The target is Activator of Hsp90 ATPase 1 family protein.

Target sequence: MSWSLERDDGTVTEWERSDGYATVRLRERADGGFVVRLDVMEQAVDESAYERERFDDGEAAAERAAAWRDAHDLDE

Starting nanobody, numbered sequentially along the chain: EVQLVESGGGLVQPGGSLTLSCAASGFISSIIITAWYRQAPGKKRELVAGINRRDIPRYADSVKGRFTISRDNAKNSVYLQMNSLRAEDTAVYYCAALVRSPYTDGPPYVYWGQGTLVTVSS

Predicted starting complex, target first:
Amino acid sequence: MSWSLERDDGTVTEWERSDGYATVRLRERADGGFVVRLDVMEQAVDESAYERERFDDGEAAAERAAAWRDAHDLDE
Amino acid sequence: EVQLVESGGGLVQPGGSLTLSCAASGFISSIIITAWYRQAPGKKRELVAGINRRDIPRYADSVKGRFTISRDNAKNSVYLQMNSLRAEDTAVYYCAALVRSPYTDGPPYVYWGQGTLVTVSS
Repeated sequence: MSWSLERDDGTVTEWERSDGYATVRLRERADGGFVVRLDVMEQAVDESAYERERFDDGEAAAERAAAWRDAHDLDE
Repeated sequence: EVQLVESGGGLVQPGGSLTLSCAASGFISSIIITAWYRQAPGKKRELVAGINRRDIPRYADSVKGRFTISRDNAKNSVYLQMNSLRAEDTAVYYCAALVRSPYTDGPPYVYWGQGTLVTVSS
């Protein structure tokens, strides 16, 4: 697994890819909803990729976070 | 907001060396990548080197083995050691920082320094 858990404080769970150039973050909002966020900085700071998706269901959010880690995993 | 100030540019002979510095201030805890770019007259700005929070560097092929990027967290500074300089390295060098807020879900931002001129000439 090329990702490590870098933050888990009850509200925010964050994984960082082993090269340090991608992160996935799952955050519980104050209203009880969830946001999953992807940041990929593969080449240049001005060409980085950023995606965000909101969920009402925590399990669905966790599934998306796992899917994005899989999709953006390193080839090694 | 993040402010970046470059220094260390100047005139140098081919084969010489320079060290560029990029001092960061402001909301620096949110910087996730610091990078050096360069732009020669009439050319596109290009990535030279970058460094992330884990101190893992990335380099353009044209500078590998000649340039080294490093970070000093105590001084909130990133350095570019440029060795074996060539005429084609002549450019304005820019420091850039990719910033992500830990408290918002908004897109990351890129902040740029003012640039420092490096001239490699006989």

All structures and outcomes here are computed predictions of the interface, not laboratory measurements.

Round 1 mutates the binder's Arg53 to Asn and Thr104 to Ile. Predicted binding is essentially unchanged, and the starting design remains the running best. Neither residue at position 53 engages the target steadily, while position 104 trades backbone hydrogen bonds to target Arg25 and Arg37 for packing against Arg27.

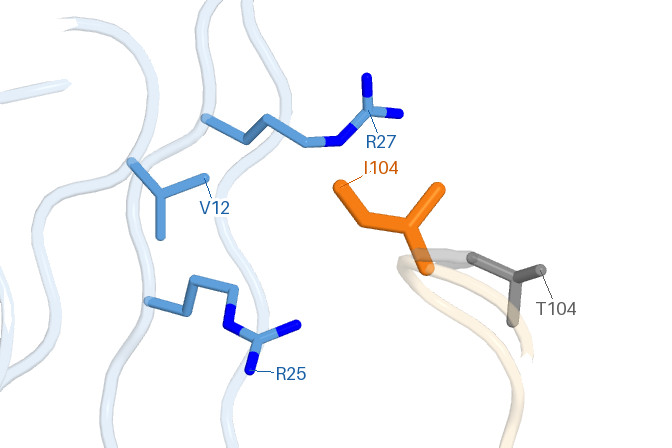
Thr104 to Ile, with the old side chain gray, the new one orange and target Val12, Arg25 and Arg27 blue. Here and below, any dashes link polar atoms that lie close in one sampled model; the text goes by what most predictions agree on, which may be fewer bonds.

Round 2 combines Asp105 to Ile, Pro107 to Ile and Pro108 to Arg, and comes out behind in the prediction. Originally, Asp105 forms a salt bridge with target Arg27, and both prolines rest against target Tyr50. The variant cannot be placed reliably, so its contacts are unknown, but losing the charge pair and the prolines' stiffness may unsettle CDR3.

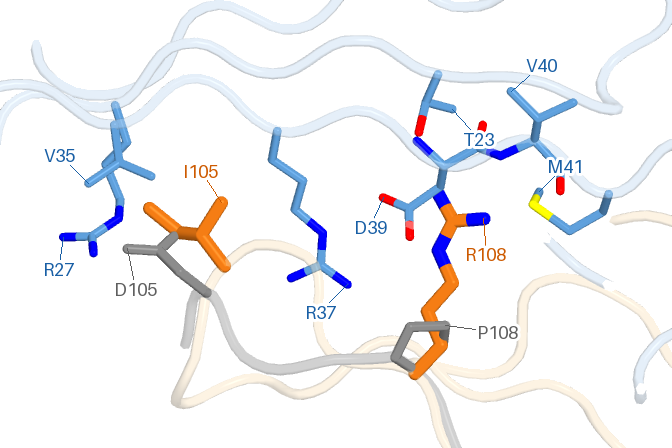
Asp105 to Ile and Pro108 to Arg, overlaid on the earlier pose, with target Arg27, Val35 and Arg37.

In round 3, Asn52 to Ser is predicted to improve binding and is carried forward. Serine still lies against target Gly20 and Tyr21 and bonds to the Asp19 backbone, but exchanges a hydrogen bond to Gly20 for one between its own backbone and Tyr21. Binder Arg53 also gains a salt bridge to target Glu16. The smaller side chain probably seats CDR2 better on this target loop.

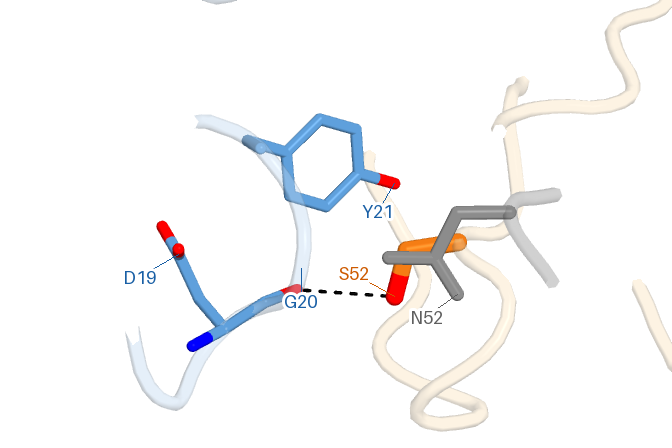
Asn52 to Ser beside target Asp19, Gly20 and Tyr21.

Round 4 introduces Ile32 to Tyr, Arg54 to Lys and Gly106 to Asp. Predicted affinity is higher, and all three join the running best. Tyrosine preserves the contact with target Met41, extends to Thr23 and hydrogen-bonds to Glu14, suiting a partly polar surface. Lys54 keeps the salt bridge to target Glu6 but loses that to Glu16, and position 106 retains its backbone bond to target Arg37. Tyrosine is a plausible contributor, though this round does not isolate it.

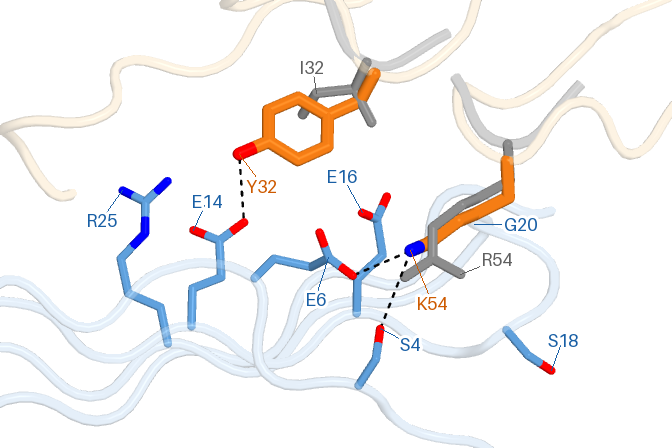
Arg54 to Lys and Ile32 to Tyr, with target Ser4, Glu6, Glu14 and Glu16.

Round 5 pairs Ser52 to Asn with Leu98 to Glu, and the modelled interface deteriorates sharply. Asparagine restores its earlier, less favored bonding. Leu98 covers target Met41 and Val45, whereas glutamate reaches only Val45 and presumably pays for placing a charge on a hydrophobic patch.

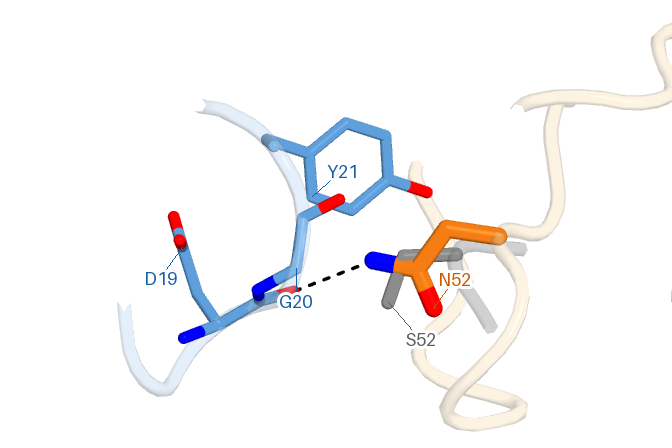
Ser52 to Asn beside target Asp19, Gly20 and Tyr21.

Round 6 mutates Arg100 to Lys and Ser101 to Asp. The variant is superior by the score and becomes the running best. Lysine keeps the bonds to target Asp39 and Thr23, adds a salt bridge to Glu14 and avoids the positive Arg37, though Arg25 remains close. Position 101 keeps its backbone bond to target Arg25. Both mutations may ease repulsion on this charged surface.

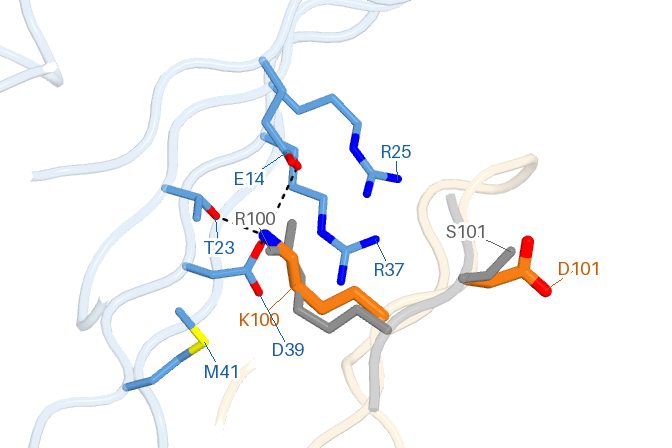
Arg100 to Lys and Ser101 to Asp, with target Glu14, Arg25, Arg37 and Asp39.

In round 7, Tyr32 to Ser is predicted to impair binding. Serine still touches target Met41 but loses Thr23 and the hydrogen bond to Glu14, and binder Lys100 loses its bridge to target Asp39. This single mutation suggests that tyrosine's reach matters.

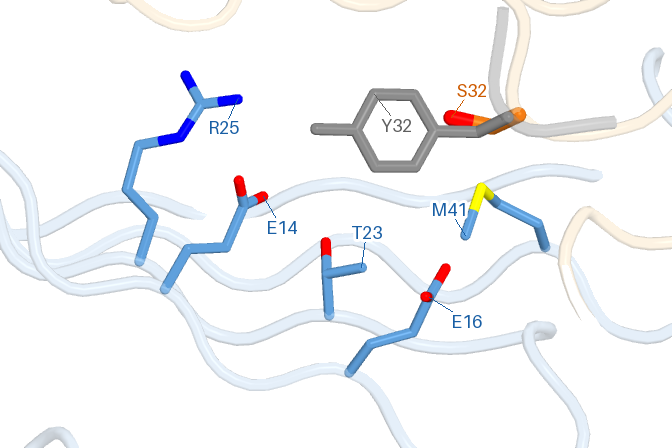
Tyr32 to Ser near target Glu14, Thr23 and Met41.

Round 8 combines Tyr32 to Thr, Gly50 to Ile and Asp105 to Asn, and predicted affinity is lower. Threonine retains only target Met41, and neutral Asn105 gives up the salt bridge to target Arg27. New contacts from Ile50 to target Tyr21 and Ala44 apparently fail to compensate.

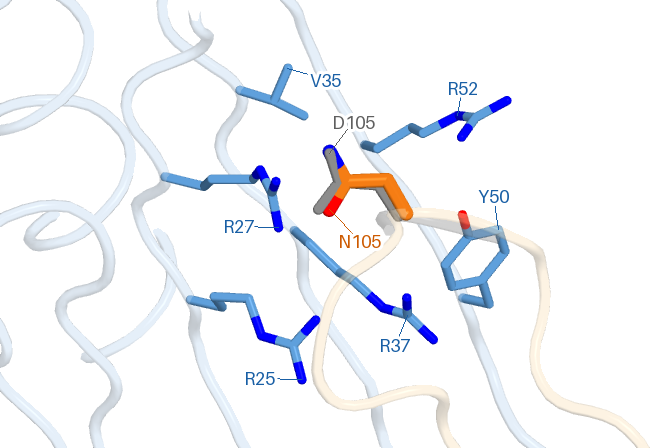
Asp105 to Asn among target Arg27, Val35, Tyr50 and Arg52.

Round 9, with Leu98 to Tyr and Thr104 to Ser, is inferior by the score. Tyrosine holds target Met41 but contacts Ser48 in place of Val45, while the backbone bond from position 104 moves from target Arg25 to Arg37. Poorer hydrophobic coverage of Val45 is one possible cause.

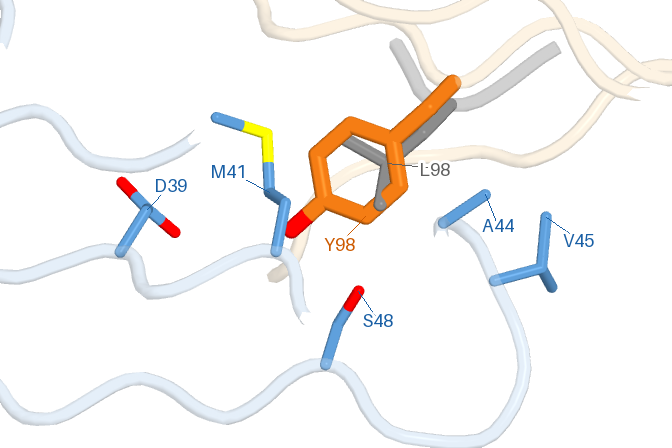
Leu98 to Tyr near target Met41, Val45 and Ser48.

Round 10 introduces Lys54 to Arg, Leu98 to Gly and Asp106 to Tyr, and the modelled interface deteriorates. Arginine regains a salt bridge to target Glu16, and position 106 keeps its backbone bond. Glycine, however, loses target Met41 and only grazes Val45, probably leaving a gap over the hydrophobic patch.

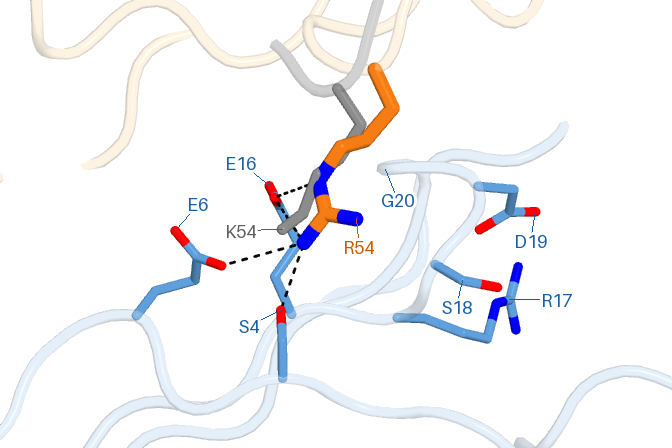
Lys54 to Arg with target Ser4, Glu6 and Glu16.

Round 11 mutates Ser52 to Glu, Lys54 to Arg and Pro102 to Gly. Predicted affinity is far lower. Glu52 loses serine's hydrogen bonds to target Asp19 and Tyr21 and sits near Glu16, suggesting repulsion that a salt bridge from Arg54 to that glutamate cannot offset. Gly102 preserves the backbone bond to target Arg7 but may loosen CDR3.

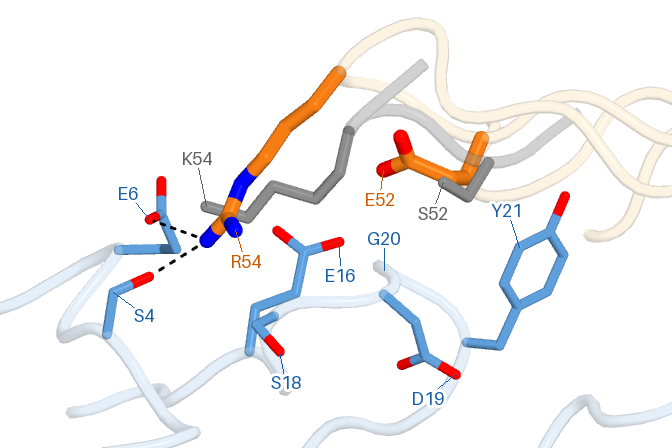
Lys54 to Arg and Ser52 to Glu, with target Glu6, Glu16, Asp19 and Tyr21.

In round 12, Ile33 to Phe comes out behind in the prediction. The ring keeps target Tyr21 and Met41 but loses Ala44. Binder Tyr32 also parts from target Met41, and binder Lys100 loses its bridge to target Glu14, so the added bulk seems to disturb neighboring interactions.

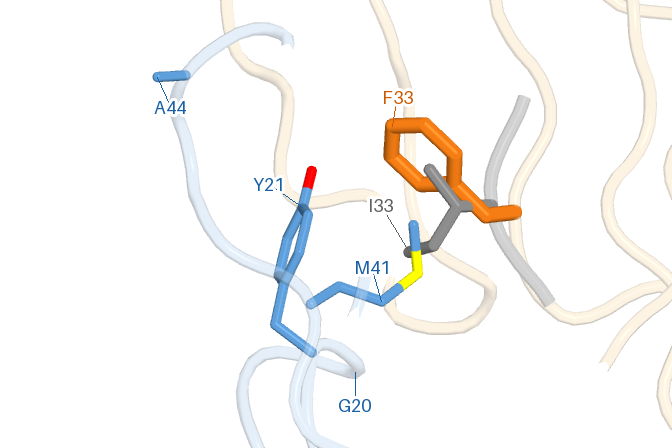
Ile33 to Phe among target Tyr21, Met41 and Ala44.

Round 13 pairs Ile33 to Val with Arg53 to Phe, which together are predicted to impair binding. Valine exchanges target Ala44 for Val45. Phenylalanine lies against target Glu16 and Gly20 but cannot reproduce arginine's salt bridges to Glu14 and Glu16, and binder Tyr32 loses its hold on Glu14. Weaker pairing with these acids may explain the result.

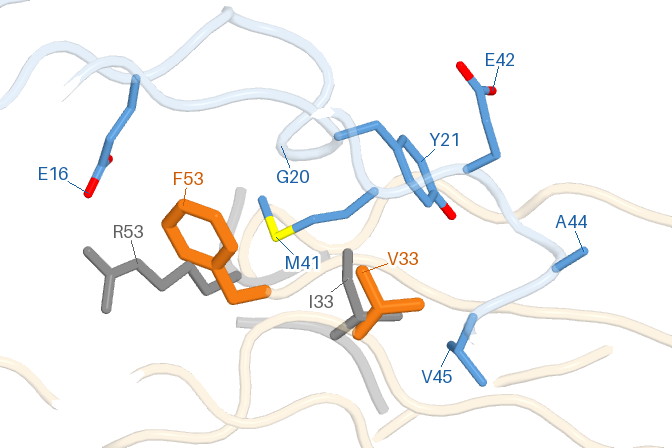
Ile33 to Val and Arg53 to Phe, with target Glu16, Tyr21, Met41 and Val45.

Round 14 combines Ser52 to Asn, Lys100 to Arg and Asp106 to Glu, and is markedly inferior by the score. Position 52 loses its backbone bond to target Tyr21. Arg100 keeps both salt bridges but again approaches the like-charged target Arg37, while Glu106 retains its backbone bond. The two reversions are the likelier causes.

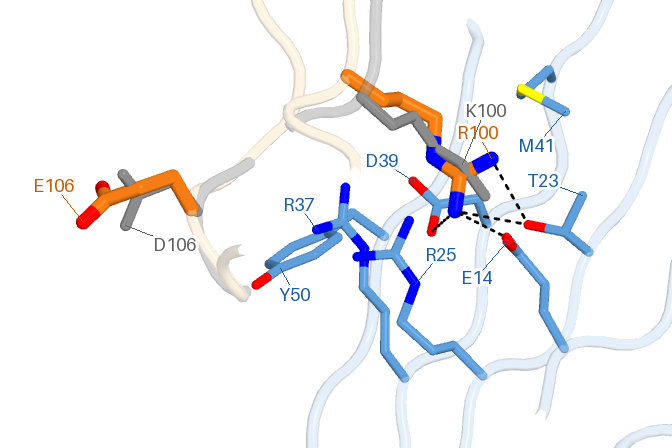
Lys100 to Arg and Asp106 to Glu, with target Glu14, Arg25, Arg37 and Asp39.

Round 15 mutates Ile51 to Met and Asp106 to Val. The prediction is about level, so neither is adopted. Both residues at position 51 merely brush target Tyr21, and valine keeps the bond to target Arg37, which uses the binder's backbone and needs no charge.

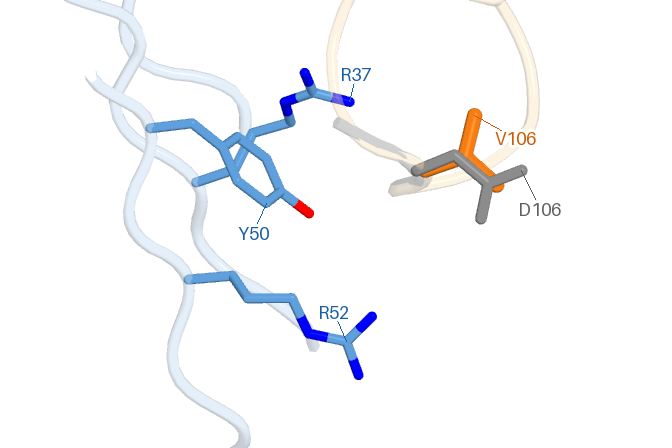
Asp106 to Val near target Arg37, Tyr50 and Arg52.

In round 16, Asp106 to Met leaves predicted affinity about the same, and the running best stands. The backbone bond to target Arg37 fades to a marginal contact, and binder Pro107 leaves target Tyr50. Neither contact appears essential in this setting.

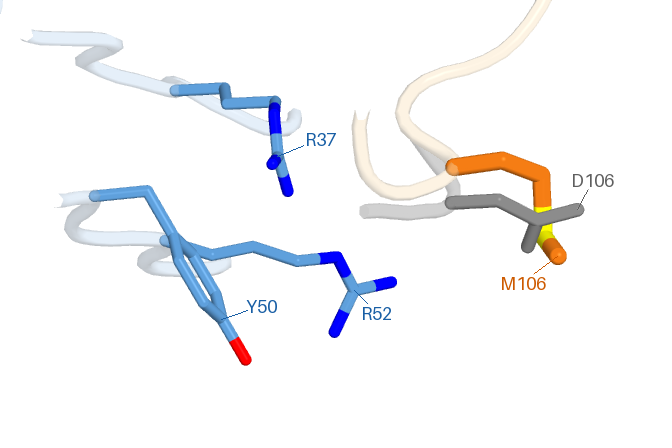
Asp106 to Met near target Arg37, Tyr50 and Arg52.

Round 17 introduces Ile33 to Trp and Pro102 to Ala, and the modelled interface deteriorates. As with phenylalanine, position 33 loses target Ala44 and binder Tyr32 loses target Met41, again suggesting crowding. The backbone bond from position 102 shifts from target Arg7 to Arg25, which may also contribute.

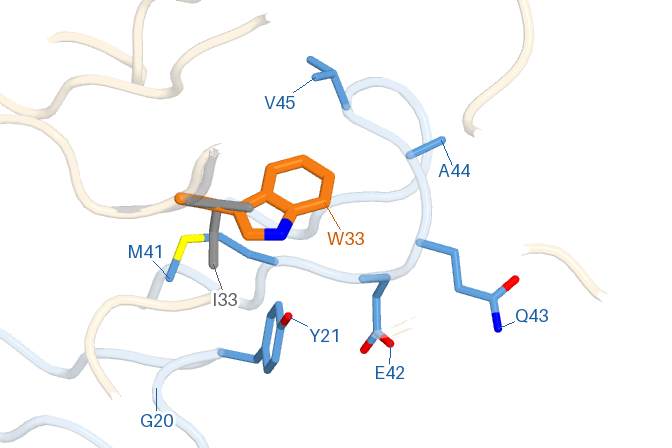
Ile33 to Trp among target Tyr21, Met41 and Ala44.

The overall best is the design from round 6, carrying Ile32 to Tyr, Asn52 to Ser, Arg54 to Lys, Arg100 to Lys, Ser101 to Asp and Gly106 to Asp. It comes out far ahead of the start in the prediction, with moderate confidence in its interface.

Final sequence: EVQLVESGGGLVQPGGSLTLSCAASGFISSIYITAWYRQAPGKKRELVAGISRKDIPRYADSVKGRFTISRDNAKNSVYLQMNSLRAEDTAVYYCAALVKDPYTDDPPYVYWGQGTLVTVSS

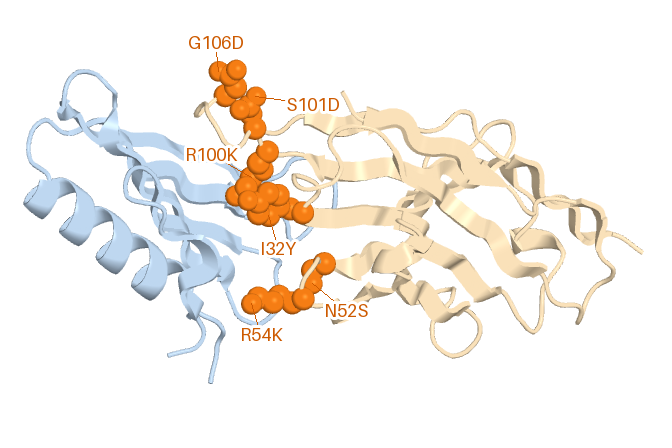
The final complex, with the target pale blue, the binder pale orange and side chains that differ from the start as orange spheres.

The predictions favor a binder with aliphatic side chains on the target's hydrophobic patch and matched charges around it. Binder Ile33 and Leu98 cover target Tyr21, Met41, Ala44 and Val45, while a tyrosine at position 32 spans from Met41 to Glu14. A small serine at position 52 suits the target's Asp19 to Tyr21 loop. Positive residues at binder positions 53 and 54 meet target Glu6, Glu14 and Glu16, lysine at 100 pairs with target Glu14 and Asp39, and aspartate at 105 pairs with target Arg27. Binder position 106 tolerates varied side chains.

The predictions disfavor short side chains at binder position 32, aromatic rings at 33 and asparagine at 52. On the less direct evidence of combined mutations, they also argue against an acid at 52, replacing Leu98, removing the charges at 53 or 105, and exchanging the CDR3 prolines.